# Nanobody substitutions against a bacterial KOW domain-containing protein

Target sequence: MAPGALADSEVEDVLRRVDAAAVEPRPKLVFAVGQKVKIVDGPFRDFTGTVEEFNPERSRVKVSLSIFGRPVPVVLEPVQLEAA

Starting nanobody, numbered sequentially rather than by an antibody scheme: QVQLQESGGGLVQAGGSLRLTCALSERIVRKGGAGWFRQPPGKEREFVASLLWSLGIAHYTDSVKGRFTISRDNAENTLYLQMNSLKTEDTAVYYCAAQGRTRTGDPSEQFYWGQGTQVTVSS

Structure prediction before any mutation:
């Protein structure tokens, strides 16, 4: 899939899902590529990172952590994150 | 004070092996990364290896790939550097480092360093 265009389409698709779930009891989290996030659960709790990819259909968020100045991607769930 | 304690340094002939050990402070309750740096004589401190603590994913500087292995023992809160096929250019003070937090909920990561252990490789 074309990287830039499909990444935008994936974010837009997530937003449509949030809208469709507006009648649901609790809203789903939405994250944009490049967004700064804080990890609130799991072994990386209290660390911050940058969203590299967001796959809402699989409940996966790829987050880049800085480990000694190096970007290290980890895969987390939306519920483990909050906006920084 | 949060302190890290290195051991295992010494004098070894080229081609030999050493294993460095670093006891991480139990006060670091959330570990993101740990690693080894070294300062050769007359040079700046340089990166050697790092490890993403929870997953064990390691990264190495090019000059040590295939010769050095970073590992950890989560139960003992200990970081290791196995150094094989040592070369004279590996001579340096080796520093243990950790990237983590001492309290749940702290807003930022902090870096913790050991005092260093001397490794001398003779020809």
């Amino acid at each position: 899939m074309a990287p830039g265009a499909l990444a935008d389409s994936e974010v837009e698709d997530v937003l449509r899902r949030v809208d469709a779930a507006a009648v649901e009891p609790r809203p789903k989290l939405v994250f944009a590529v490049g967004q700064k996030v804080k990890i609130v659960d799991g072994p990386f709790r209290d660390f911050t990172g940058t969203v590299e990819e967001f796959n809402p259909e699989r409940s996966r968020v790829k987050v880049s952590l800085s480990i000694f100045g190096r970007p290290v991607p980890v895969v987390l769930e939306p519920v483990q994150l909050e906006a920084a | 004070q949060v302190q890290l304690q290195e051991s295992g340094g010494g004098l070894v002939q080229a081609g030999g092996s050493l294993r460095l050990t670093c006891a991480l402070s139990e006060r670091i309750v959330r570990k993101g990364g740990a690693g080894w740096f070294r300062q050769p004589p007359g040079k700046e401190r340089e990166f050697v290896a790092s490890l993403l603590w929870s997953l064990g994913i390691a990264h190495y500087t090019d000059s040590v790939k295939g010769r050095f292995t970073i590992s950890r023992d989560n139960a003992e809160n200990t970081l290791y550097l196995q150094m094989n096929s040592l070369k004279t250019e590996d001579t340096a003070v080796y520093y243990c480092a950790a990237q983590g937090r001492t309290r749940t909920g702290d807003p930022s990561e902090q870096f913790y360093w050991g005092q260093g252990t001397q490794v001398t490789v003779s020809s």

None of these binders was made or assayed, and all structures and effects on binding are predictions.

## L52->M

In CDR2 of the starting binder, the initial reference, L52 lay against a hydrophobic patch formed by target F44, I67 and V72. With methionine in its place, the modelled interface deteriorated. The mutant could not be placed reliably on the target. Methionine is also nonpolar, but its longer, more flexible chain may have fitted the patch less well.

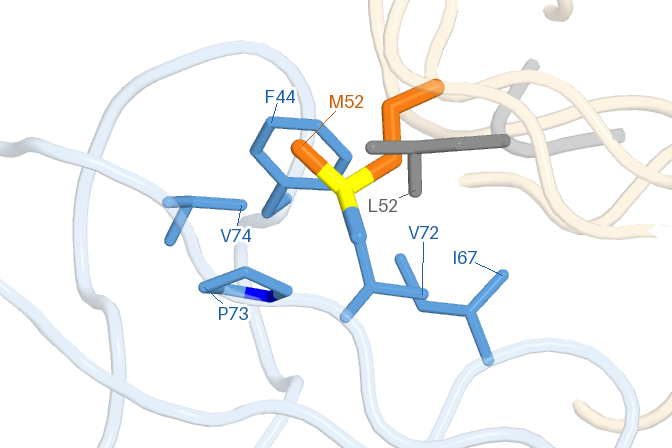
L52->M near target F44, I67 and V72, with the old side chain gray, the new one orange and target residues blue. Each close-up shows one of several predicted models, with close polar atoms joined by dashes; the text counts only contacts that most of the models share.

## S50->A

Binder S50, also in CDR2, rested against F68, an aromatic residue on a target loop. Alanine was predicted to impair binding, and no dependable complex emerged. The substitution removed only a hydroxyl, which may have supported the local structure, although the contacts did not establish this.

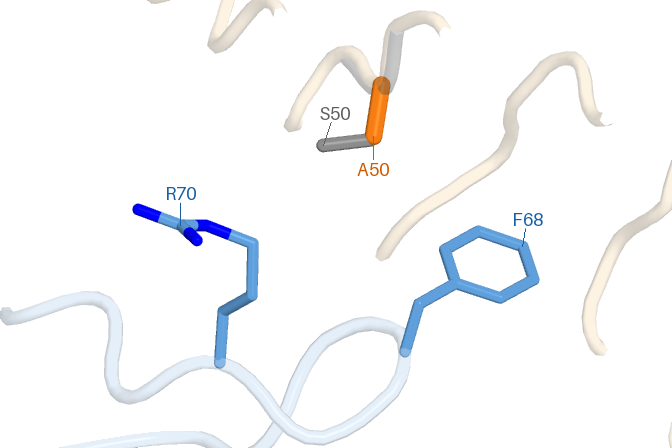
S50->A, laid onto the reference pose, near target F68 and R70.

## L52->I

This mutant exchanged the binder leucine touching target F44, I67 and V72 for its isomer. It scored below the reference, and its binding mode was uncertain. Isoleucine keeps leucine's size but branches closer to the backbone. Taken with the methionine result, this suggested that the patch selected for shape as well as hydrophobicity.

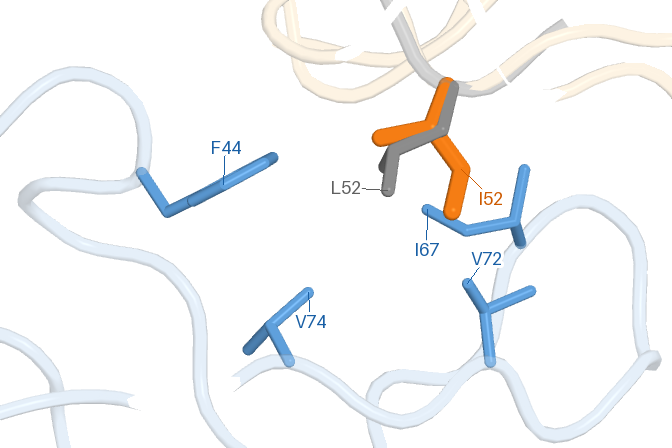
L52->I, laid onto the reference pose, near target F44, I67 and V72.

## G35->M

G35 in the binder's CDR1 only grazed target F68. Computed binding went down when methionine replaced it, and the model found no convincing arrangement of the two proteins. A long side chain may have occupied space that the F68 ring needed.

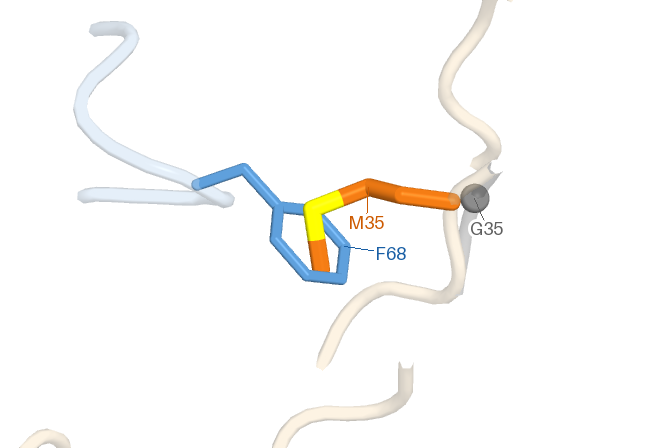
G35->M, laid onto the reference pose, beside target F68.

## R30->I

Binder R30, in CDR1, leaned on target R45, bringing two positive charges together. The isoleucine mutant was less likely to bind, by the model, and had no well-defined pose. Removing the apparent repulsion was therefore not enough. Arginine's long, polar side chain may have suited a surface that also carried the acidic target D46.

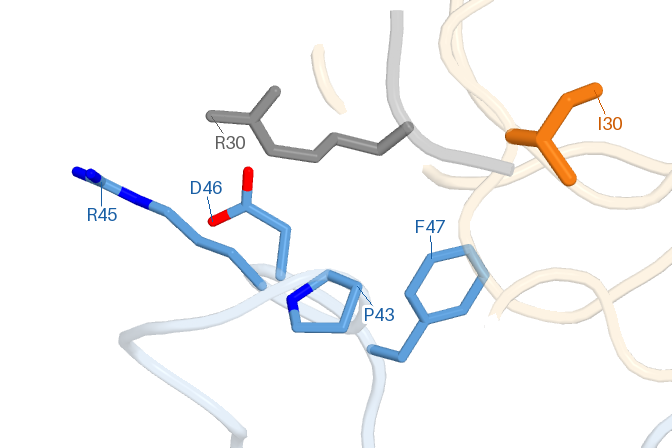
R30->I, laid onto the reference pose, near target R45 and D46.

## Q110->E

Q110 in the binder's CDR3 had no persistent contact with the target. With glutamate there, the modelled interface improved, and this mutant became the reference.

E110 made no lasting contact either, but its neighbors did. Binder P107 now packed against target D46 and F47, and binder S108 formed a hydrogen bond to the backbone of target T48, while binder L52 lost touch with target V72. The benefit was probably indirect, perhaps through an effect of the new charge on CDR3 conformation.

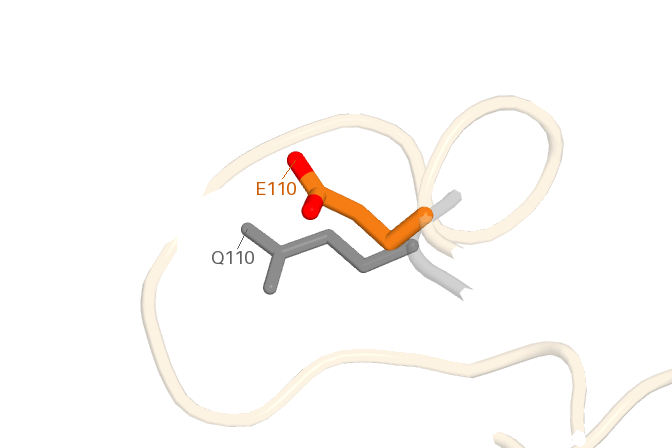
Q110->E, with no target residue close enough to be drawn.

## A34->W, A98->F and P107->I

Binder A34 in CDR1 and A98 in CDR3 each brushed target F68, while P107 lay against target D46 and F47. Together, the three substitutions were predicted to impair binding, and the pose became unreliable. Two large rings may have crowded the region around F68, or losing proline may have loosened CDR3. Their separate effects could not be distinguished.

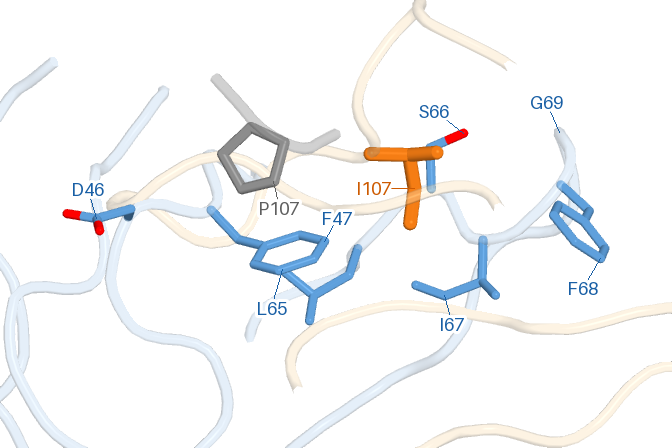
P107->I, laid onto the reference pose, near target D46 and F47.

## G32->Y

Binder G32, in CDR1, made only marginal contact with target F47 and I67. The tyrosine mutant scored far above the reference and replaced it, carrying E110 forward.

Y32 packed against target F44 and F47 and formed a hydrogen bond to the backbone of target R45. Tyrosine probably suited this site because it offered both a ring for the two phenylalanines and a hydroxyl for the polar backbone. Elsewhere, binder L52 and I57 met target V72, and binder R101 gained a hydrogen bond to the backbone of target D46. The contacts recently acquired by binder P107 and S108 disappeared.

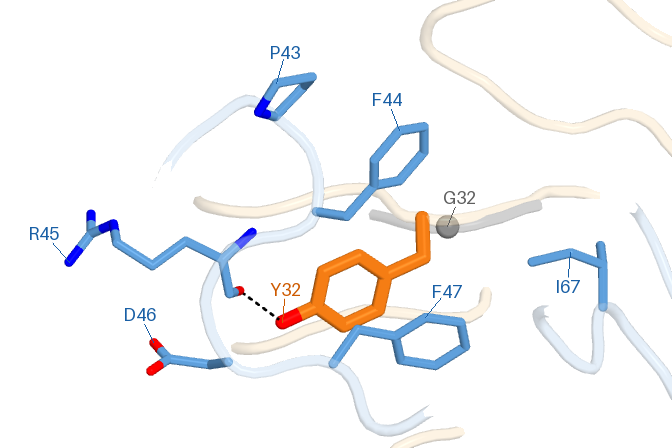
G32->Y near target F44, R45 and F47.

## A34->V

Binder A34, at the fringe of target F68, was this time changed alone. Computed binding fell sharply, and no trustworthy complex was obtained. Valine adds just two methyl groups, but places them close to the backbone, where they may have disturbed the binder's surface around F68.

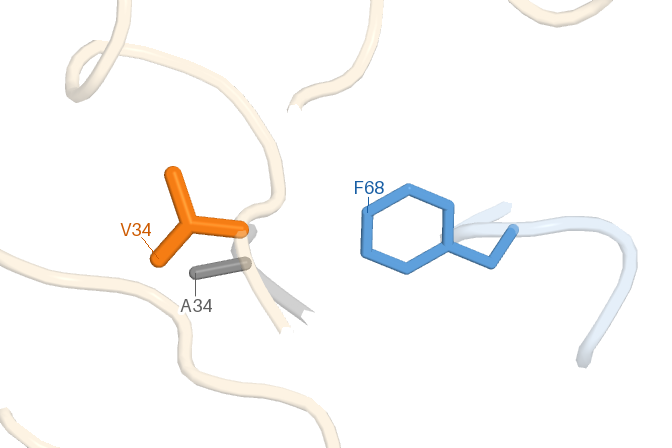
A34->V beside target F68.

## L52->V, A97->L and E110->Y

In the reference, binder L52 covered target F44, I67 and V72, A97 in CDR3 touched target F68, and E110 lightly met target F47. The triple mutant was far less likely to bind, by the model, and its placement was uncertain. Shortening L52, crowding F68 and removing the previously favorable glutamate were all plausible causes, but none was isolated.

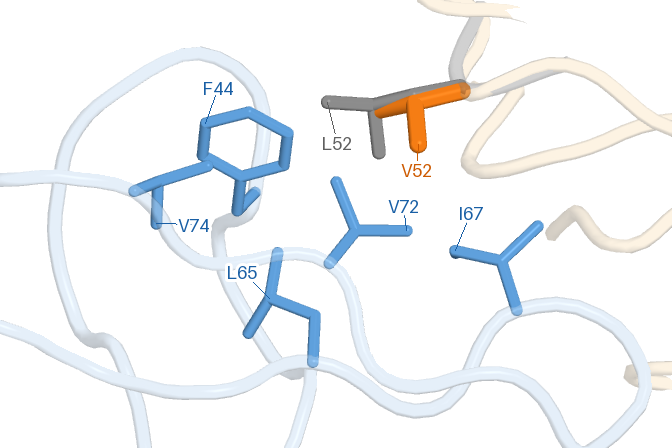
L52->V, laid onto the reference pose, near target F44, I67 and V72.

## G33->A, S54->R and Q99->E

Binder G33 in CDR1 skimmed target I67 and F68, and S54 in CDR2 sat against target P43. Q99 in CDR3 packed against I67 and F68 and formed hydrogen bonds to the target backbone at S66 and F68.

The modelled interface deteriorated greatly, leaving no credible pose. Glutamate lacks the hydrogen-bond donor of glutamine's amide and would bring charge into a nonpolar setting, while arginine may have been too bulky beside P43. Either could have contributed.

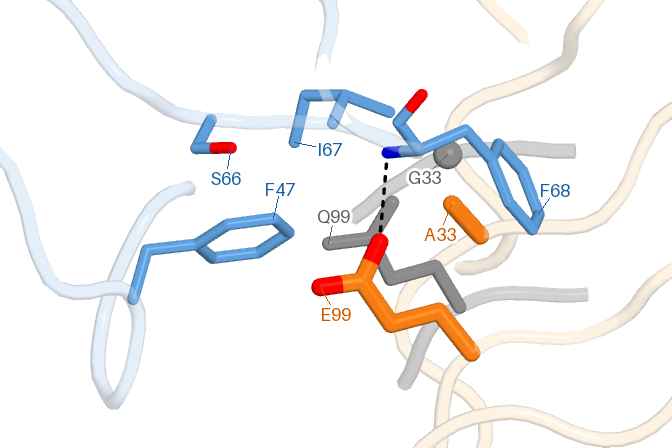
Q99->E and G33->A near target S66, I67 and F68.

## L51->F

L51 in the binder's CDR2 had only a glancing contact with target I67. Phenylalanine was predicted to impair binding severely, and the model did not settle on a binding mode. So slight a contact explained little, though the ring may have disrupted the binder's own packing next to L52.

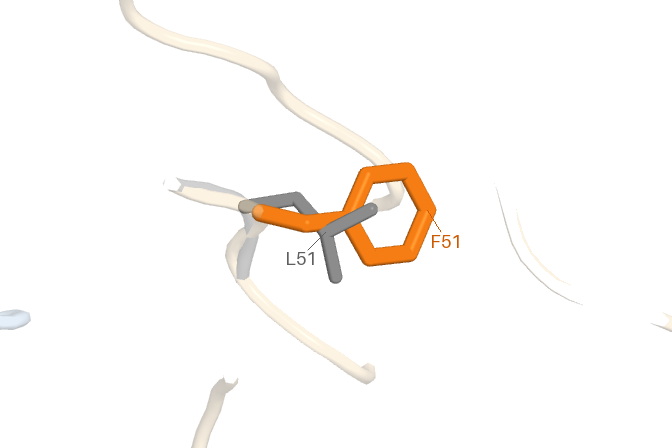
L51->F, laid onto the reference pose, with no target residue close enough to be drawn.

## G33->A, S54->A and I57->T

Binder G33 lay at the edge of target I67 and F68, while S54 and I57 in CDR2 touched target P43 and V72, respectively. Computed binding went up, and all three substitutions joined Y32 and E110 in the new reference.

A33 packed against I67, A54 kept the contact with P43, and T57 had no regular target partner. Small methyl groups plausibly suited the two nonpolar sites, although no single substitution could be credited. The tolerance of A33 here suggested that S54->R or Q99->E had caused the earlier loss.

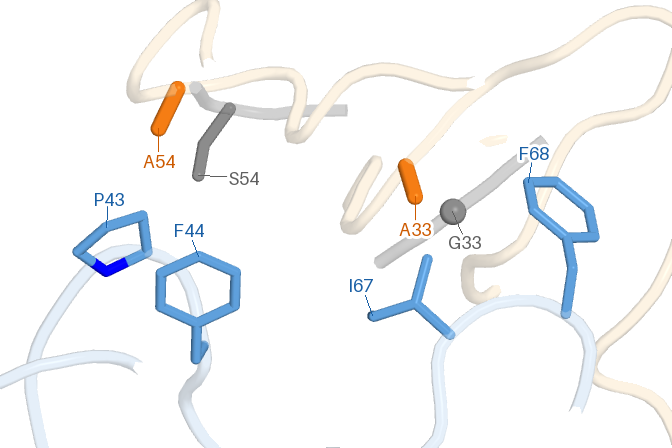
G33->A and S54->A near target P43, F44, I67 and F68.

## V29->I, Y32->F and A34->F

Within the binder's CDR1, V29 had no stable target contact and A34 grazed target F68. Y32 engaged target F44 and F47 and the backbone of R45. This mutant scored far below the reference.

The pose shifted. F32 retained the aromatic packing but lost the hydrogen bond, I29 found no partner, and F34 still hardly reached F68. Binder L52 also parted from target V72, and binder Q99 from target F47. The missing hydroxyl was a plausible cause, but so was the added bulk at position 34.

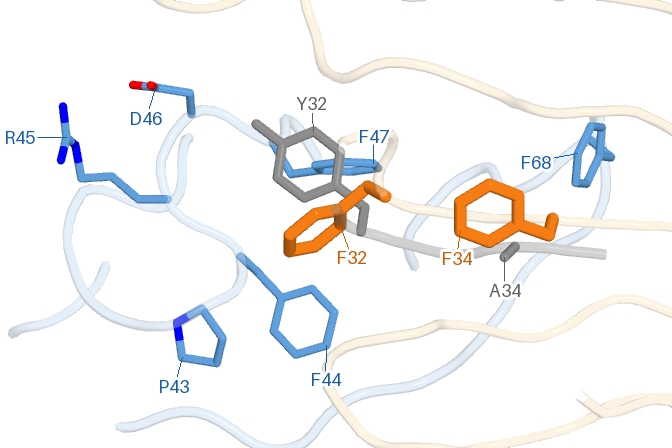
Y32->F and A34->F near target F44, R45, F47 and F68.

## F111->I

Binder F111, in CDR3, packed against target F68. Isoleucine left computed binding essentially unchanged, and the reference was retained. I111 preserved the contact, suggesting that this position needed a hydrophobic side chain more than an aromatic one. Binder R101 gained packing on target D46, and binder E109 touched target F47 and hydrogen-bonded to the backbone of T48, without a net benefit.

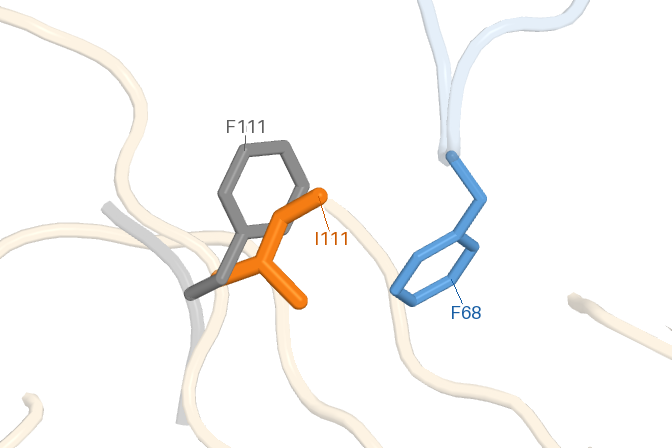
F111->I beside target F68.

## D106->G

D106 in the binder's CDR3 made no sustained contact with the target. With glycine there, the modelled interface deteriorated markedly.

G106 just reached target T48, and the binder shifted. Its Y32 left target F44, and its R30 moved away from target R45 and lost a salt bridge to D46. New packing of binder L52 and R101 on target F47, and of binder L55 on target P43, did not compensate. Aspartate may have held CDR3 in a shape that the more flexible glycine could not maintain.

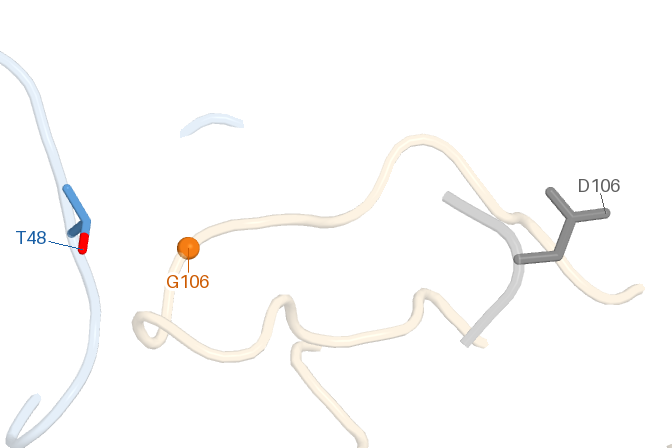
D106->G near target T48, with the old binder laid onto the new pose.

## What the predictions favor

The best design carried G32->Y, G33->A, S54->A, I57->T and Q110->E. Its computed binding was far above that of the starting nanobody, and its interface was modelled with confidence.

Its sequence: QVQLQESGGGLVQAGGSLRLTCALSERIVRKYAAGWFRQPPGKEREFVASLLWALGTAHYTDSVKGRFTISRDNAENTLYLQMNSLKTEDTAVYYCAAQGRTRTGDPSEEFYWGQGTQVTVSS

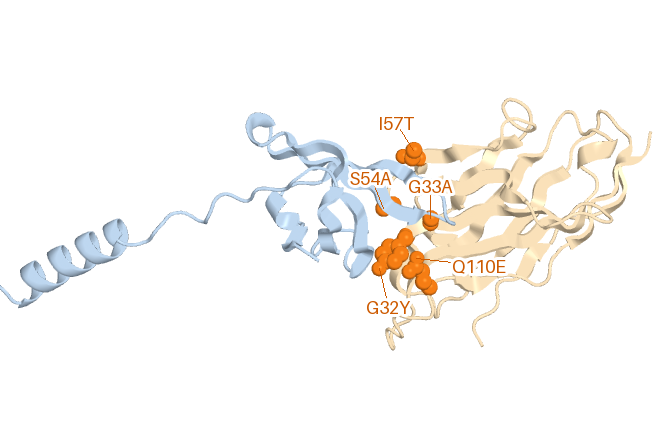
The whole final complex, with the target pale blue, the binder pale orange and side chains that differ from the start as orange spheres.

The predictions favored closely fitted cover for the target's hydrophobic residues. Target F68 was surrounded by binder F37, S50, A97, Q99 and F111, with isoleucine an acceptable alternative at 111. Target F44, I67 and V72 preferred leucine at binder position 52. Tyrosine at binder position 32, the largest single gain, covered target F44 and F47, while alanines at 33 and 54 fitted against target I67 and P43.

Polar contacts were mostly with the target's backbone: binder Y32 with R45, Q99 with S66 and F68, and R101 with D46. Arginine was favored over isoleucine at binder position 30, where it ultimately formed a salt bridge with target D46. In CDR3, the acidic D106 and E110 were worth keeping despite little direct contact.

The predictions argued against enlarging binder positions 34, 35 and 51, reshaping L52, removing the S50 hydroxyl, or introducing glycine at 106.